Researcher: A lone arginine stands out in a largely hydrophobic site on our target, an archaeal DUF2110 family protein.

The target sequence is: MTSNQYVAIAWEGSREESLPLQAILRTEGYVFTVEENEDFISIEVQIENESIRQLRDDVDALLVHFSSLED

The starting nanobody is: DVQLVESGGGLVQPGGSLRLSCAYSGSISGILFMDWYRQAPGKERELVAGILVAQGDSADSTNYADSVKGRFTISRDSAKNTVYLQMNSLKPEDTAVYYCNAEKLKDLKMYHYWGQGTQVTVSS

Structure prediction before any mutation:
């Protein structure tokens, strides 16, 4: 059965800005990809769940983790 | 940033049908979820049906509250920037203000945009 709900969260920025994001993604066990371009880093986080309701909660949780970097 | 306008509400007898429309416009890149909520007088707003907007895939994903499964159908026409809620076999308990909602990710924050709502009344 492969009918799970799926969302991709995209981020772009400098290499310096990306390092703490990548650390959080790795530590919390998210599935993500990193693409290094000439002028910027692109990150795509893949989130999957059985329901859209749970998927929304998972996205919110990720964004809470990212907001901690502004402290 | 994102404007949402609902239409199609009205008065209908039990067993009847209505089709709600939600036209969306503005800065729509980054929208992840588009949904219909409803709120009856004195009750909390509840999710009725939702769309996870396609993420590089060929199709949107949909989900429904148990109370409307098999009776309501959510759909999206991206060429018209419109989300629909087809409501069949309507019951008095479906009476509520129906709201369109869009959830957009920007700068690692989730923004919620709401329409003004459209009244649906199911009464004999």
């Amino acid at each position: 059965m492969t009918s799970n709900q799926y969302v991709a969260i995209a981020w772009e920025g400098s290499r310096e800005e990306s390092l703490p994001l990548q650390a959080i993604l790795r530590t919390e066990g998210y599935v993500f990809t990193v693409e290094e371009n000439e002028d910027f880093i692109s990150i795509e986080v893949q989130i999957e769940n059985e329901s859209i309701r749970q998927l929304r909660d998972d996205v919110d949780a990720l964004l809470v983790h990212f907001s901690s970097l502004e402290d | 940033d994102v404007q949402l306008v609902e239409s199609g509400g009205g008065l209908v007898q039990p067993g009847g049908s209505l089709r709600l429309s939600c036209a969306y416009s503005g800065s729509i890149s980054g929208i992840l979820f588009m949904d219909w909520y409803r709120q009856a007088p004195g009750k909390e707003r509840e999710l009725v049906a939702g769309i996870l907007v396609a993420q590089g895939d060929s199709a949107d994903s949909t989900n429904y509250a148990d109370s409307v499964k098999g009776r309501f159908t959510i759909s999206r026409d991206s060429a018209k920037n419109t989300v629909y809620l087809q409501m069949n076999s309507l019951k008095p308990e479906d009476t509520a203000v129906y709201y369109c909602n869009a959830e957009k990710l920007k700068d690692l924050k989730m923004y919620h945009y709401w329409g003004q709502g459209t009244q649906v009344t199911v009464s004999s």

How do they meet?

Modeller: Numbering each chain sequentially, target R56 forms salt bridges with binder D35 and E103, while binder F33 rests against it. CDR3 covers target I9, W11, L63 and F66, and CDR2 meets target V7 and I52. All structures and binding effects here are computed, with no experimental test.

Researcher: What do the binder replacements F33W/L108M do?

Modeller: Predicted binding is about unchanged, so the starting design stays. Originally, F33 touches target I52 and R56, and L108 touches target W11 and F66. The variant has no reliable placement, so contacts cannot explain the tie.

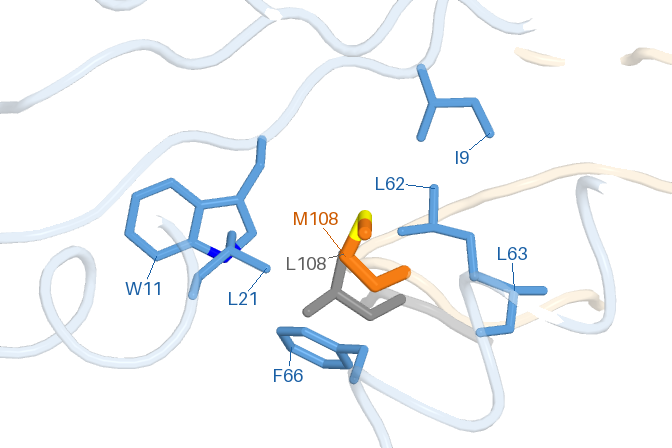
L108M near target W11 and F66, with the old side chain gray, the new one orange and target residues blue. Each close-up shows one of several predicted models, with close polar atoms joined by dashes; some don't hold up in repeat predictions, and the text doesn't count them.

Researcher: And F33W/L108F?

Modeller: It also scores level with the start and is not kept. W33 retains target R56 and trades I52 for V59. F108 reaches target I9 and L21 as well as W11 and F66, but the wider hydrophobic contact brings no evident net benefit.

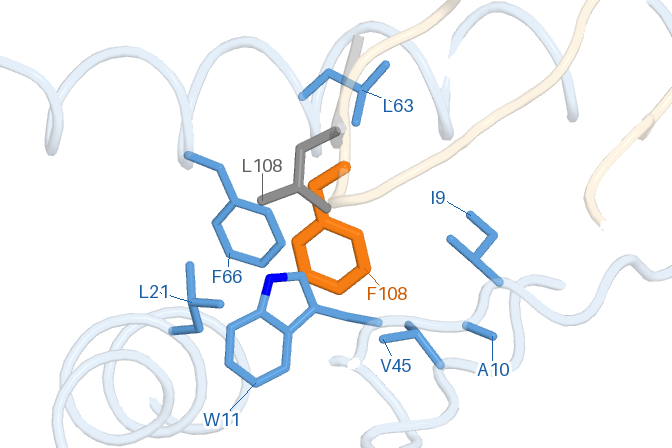
L108F among target I9, W11, L21 and F66.

Researcher: What about E103G/L108N?

Modeller: The predicted effect is negative. The variant's placement is uncertain, but glycine cannot form the salt bridge to target R56, and asparagine offers target W11 and F66 less hydrophobic surface. Either could contribute.

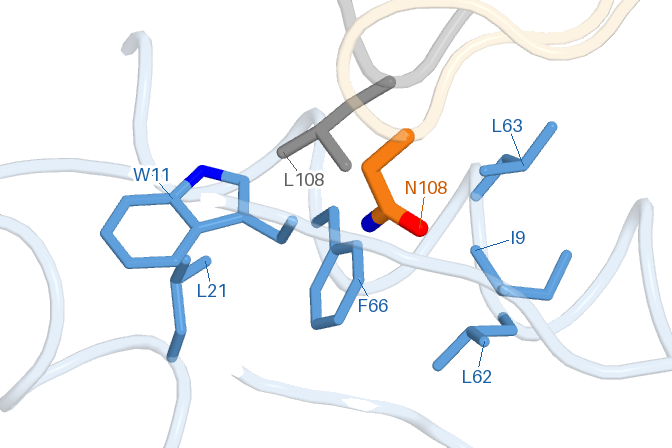
L108N overlaid on the earlier pose, near target W11 and F66.

Researcher: How does L105Y/L108N fare?

Modeller: It scores far above the start and becomes the best design so far. Y105 keeps leucine's contacts with target I9 and L63, and also touches A10 and hydrogen bonds to its backbone. N108 gives up target F66, stays against W11 and hydrogen bonds to the E12 backbone. The pair probably helps by adding directional bonds to the target strand while still covering its hydrophobic side chains.

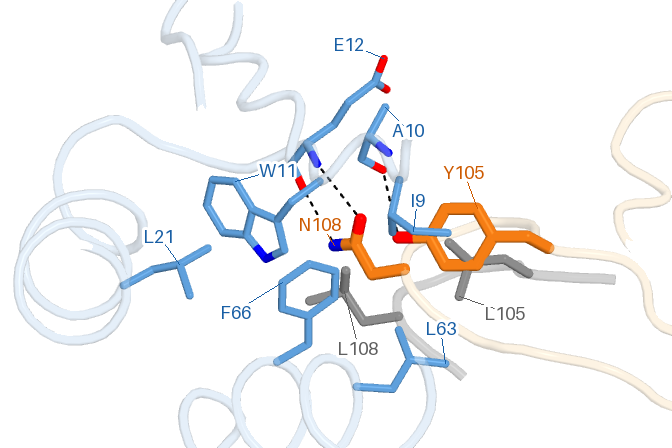
L105Y/L108N beside target I9, A10, W11 and E12.

Researcher: From there, what does Q55G/Y105L do?

Modeller: It is a far poorer predicted binder, with no dependable pose. In the best design so far, binder Q55 hydrogen bonds to the backbone of target A8, as Y105 does to A10. Neither glycine nor leucine has a side chain able to do that, which may explain the drop.

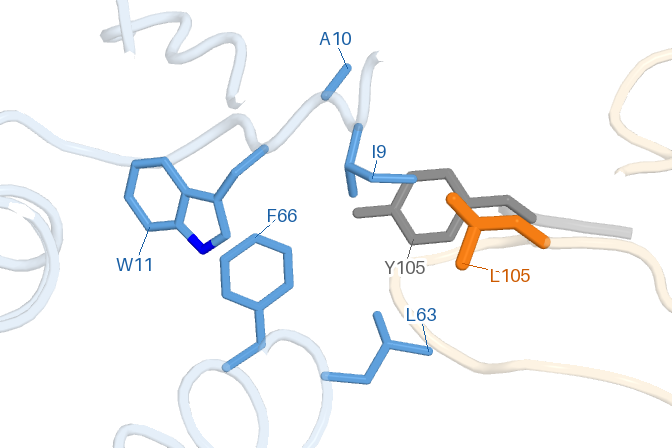
Y105L near target I9, A10 and L63.

Researcher: What happens with A54G/K106S?

Modeller: The predicted effect is positive, and both replacements carry forward. Neither position makes steady contact with the target before or after, so the contacts do not explain the gain. Binder E103 also now lies near target D60, a normally unfavorable meeting of like charges.

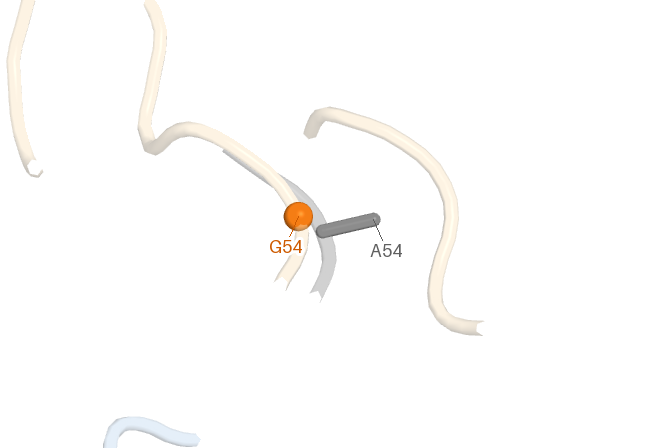
A54G, with no target residue close enough to be drawn.

Researcher: And L52G/E103S?

Modeller: This scores far below the best design so far. Binder L52 lightly brushes target Q5, Y6, V7, I52 and L55, whereas glycine only grazes I52. S103 just reaches target R56, without a salt bridge. Binder S61 gains packing against target Q5, apparently too little to offset the lost bulk and charge pairing.

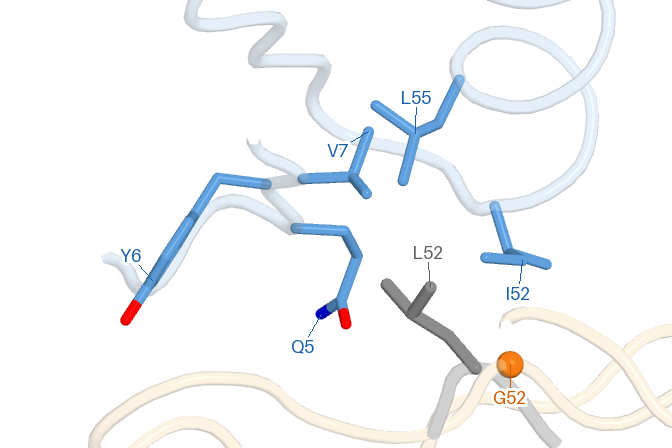
L52G near target V7, I52 and L55.

Researcher: What comes of Y105L/N108G?

Modeller: It is predicted to impair binding severely. No trustworthy pose emerges, but the replacements remove the groups that bond to the backbone of target A10 and E12, plausibly loosening CDR3 from the strand.

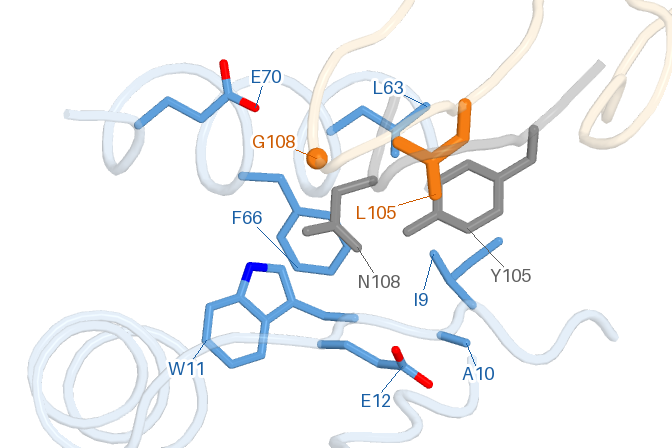
Y105L/N108G beside target A10, W11 and E12.

Researcher: How about Y105D/K109R?

Modeller: The predicted effect is strongly negative, and the new contacts are uncertain. Aspartate puts a short, charged side chain where tyrosine's ring covers target I9 and L63, probably a poor match. K109 forms a salt bridge with target E70; arginine keeps the charge, though its different shape could also matter.

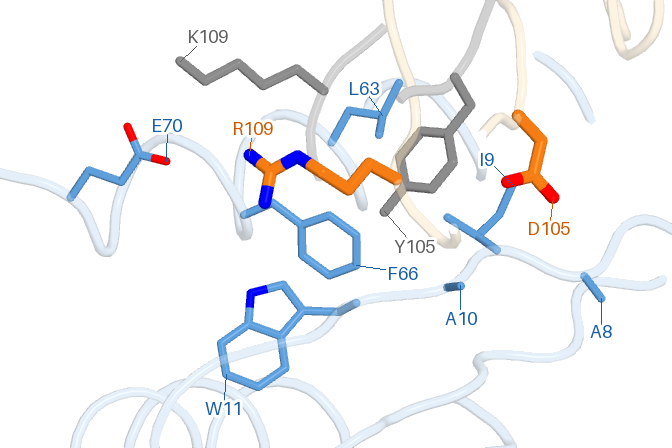
Y105D/K109R near target I9, L63 and E70.

Researcher: What does F33Q/E103Q give?

Modeller: A much poorer predicted binder, with no settled placement. F33 lies against target R56 while E103 pairs with its charge. The glutamines supply neither an aromatic face nor a negative charge, so the arginine likely loses both kinds of support.

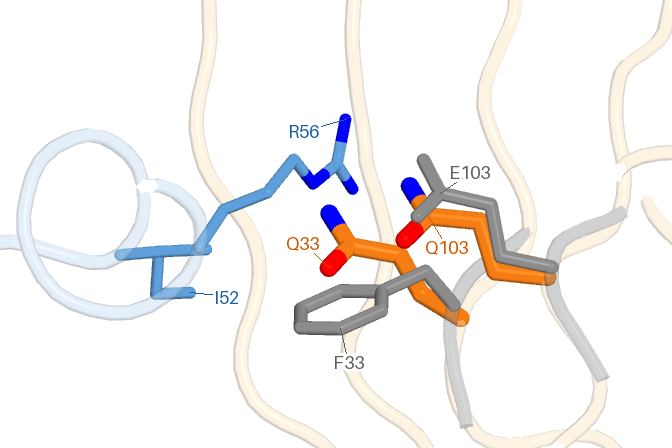
F33Q/E103Q overlaid on the earlier pose, near target I52 and R56.

Researcher: And F33Y/E103D?

Modeller: This is predicted to improve binding and becomes the best design so far. Y33 still lies against target R56, and D103 keeps the salt bridge without glutamate's close approach to target D60. Binder L52 also settles against target L55. The shorter acid may ease repulsion, but its share cannot be separated from the tyrosine's.

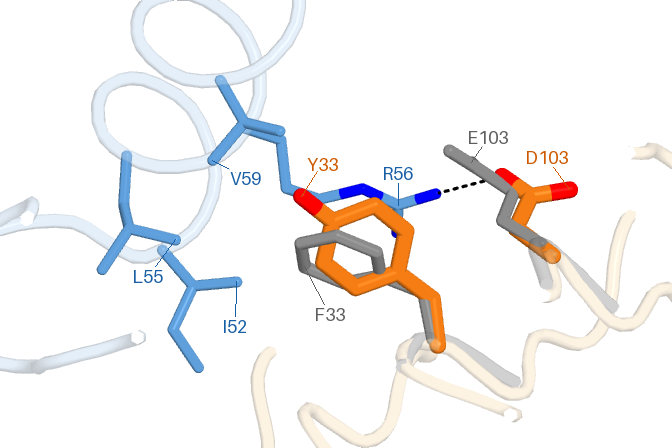
F33Y/E103D near target I52, L55 and R56.

Researcher: What happens with Y105L/N108L?

Modeller: It scores far below the best design so far. The leucines make their original contacts, L105 with target I9 and L63, and L108 with target W11 and F66, while binder L52 picks up target V7. The backbone hydrogen bonds to target A10 and E12 are gone, suggesting that hydrophobic contact alone cannot stand in for them.

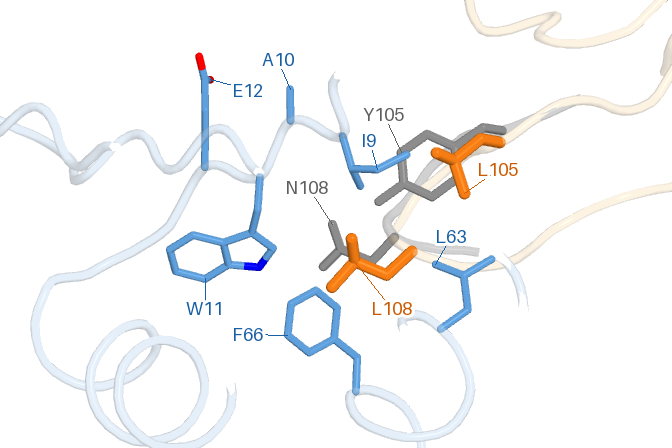
Y105L/N108L beside target A10, W11, E12 and F66.

Researcher: How does Q55M/D103G compare?

Modeller: Its predicted effect is strongly negative, and its pose is unresolved. Binder Q55 touches target V7 and A8 and bonds to the A8 backbone. Methionine is similar in size but lacks the amide for that bond, while glycine removes an acid paired with target R56. Both losses may count.

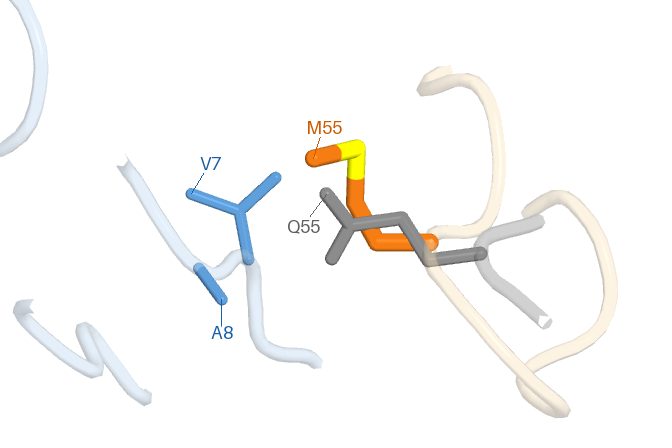
Q55M beside target V7 and A8.

Researcher: What about L52D/D103E?

Modeller: That variant is a far poorer predicted binder and cannot be placed reliably. Glutamate at binder position 103 pairs with target R56 in earlier designs, so suspicion falls more on L52D, which puts a charge where leucine meets target L55. Still, the longer acid may share the cost.

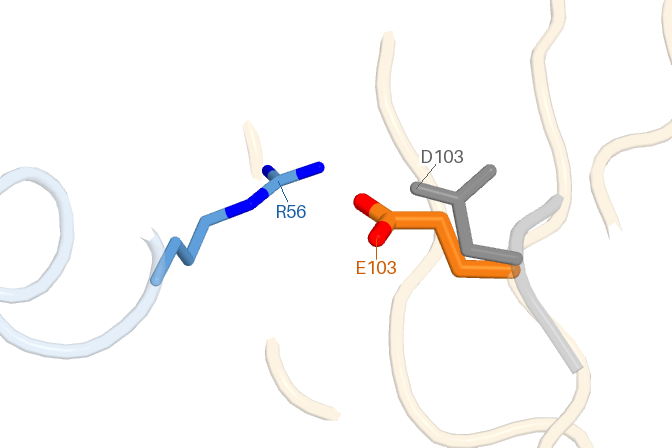
D103E overlaid on the earlier pose, beside target R56.

Researcher: And Y33Q/Q55M?

Modeller: The pair is predicted to impair binding greatly. The new contacts are unclear, but it removes both the ring against target R56 and the amide bonded to target A8, probably weakening the hold on helix and strand together.

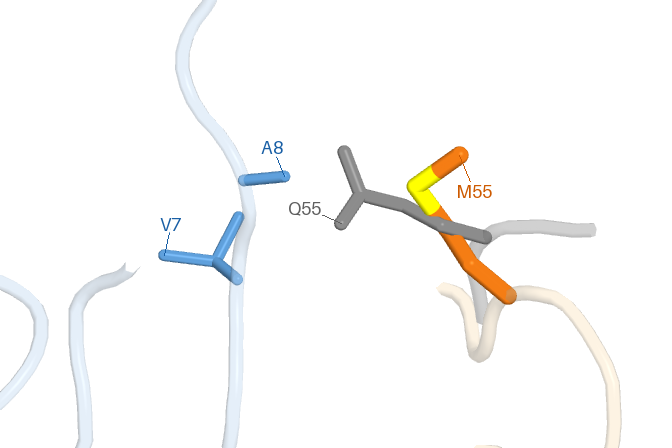
Q55M overlaid on the earlier pose, beside target V7 and A8.

Researcher: What does L32G/Y33E do?

Modeller: It scores far below the best design so far, without a convincing pose. Glycine removes the side chain resting on target V7. Glutamate could in principle attract target R56, but binder D35 and D103 already pair with it, so another acid may be a poor trade for the ring.

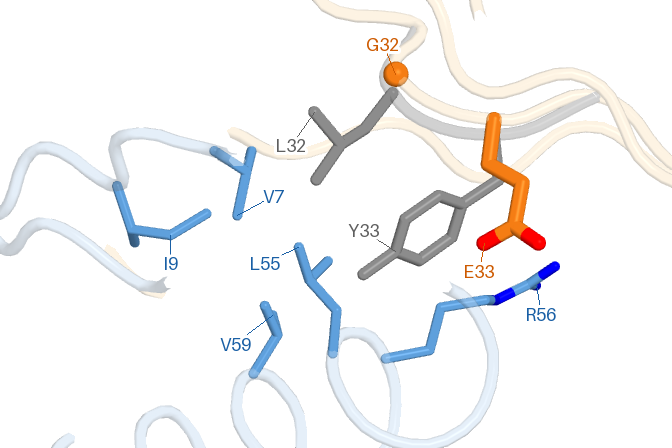
L32G/Y33E overlaid on the earlier pose, near target V7 and R56.

Researcher: Which design is best overall?

Modeller: The one carrying F33Y/A54G/E103D/L105Y/K106S/L108N. It is a far better predicted binder than the start, and its interface is modelled with confidence.

Its sequence is: DVQLVESGGGLVQPGGSLRLSCAYSGSISGILYMDWYRQAPGKERELVAGILVGQGDSADSTNYADSVKGRFTISRDSAKNTVYLQMNSLKPEDTAVYYCNADKYSDNKMYHYWGQGTQVTVSS

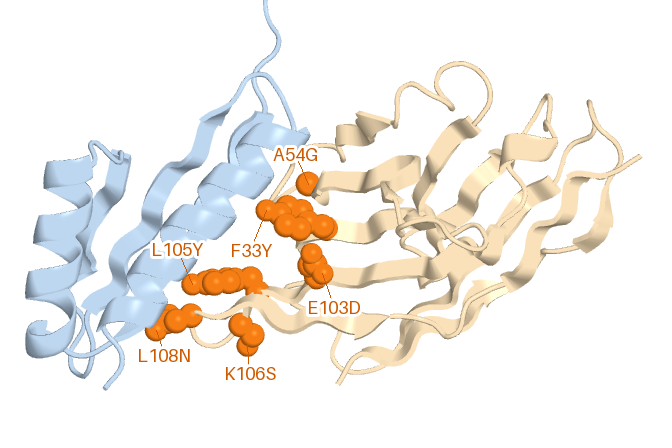
The final complex, with the target pale blue, the binder pale orange and side chains that differ from the start as orange spheres.

Researcher: So what does this target want from a binder?

Modeller: Along the target strand, the predictions favor side chains that both pack and hydrogen bond to backbone: binder Q55 at target A8, Y105 at A10, and N108 at W11 and E12. Around target R56, they favor an aromatic ring at binder position 33 and acids at 35 and 103, with Y33 and D103 the best pairing tried.

Hydrophobic support comes from binder L32, L52 and M110, against target V7, L55 and L63 respectively, while binder K109 pairs with target E70.

Because the replacements come in pairs, individual roles remain inferences. The predictions argue against swapping the strand-bonding side chains for purely hydrophobic ones, removing the ring or acid beside target R56, putting charges on hydrophobic contacts, or trimming interface side chains to glycine.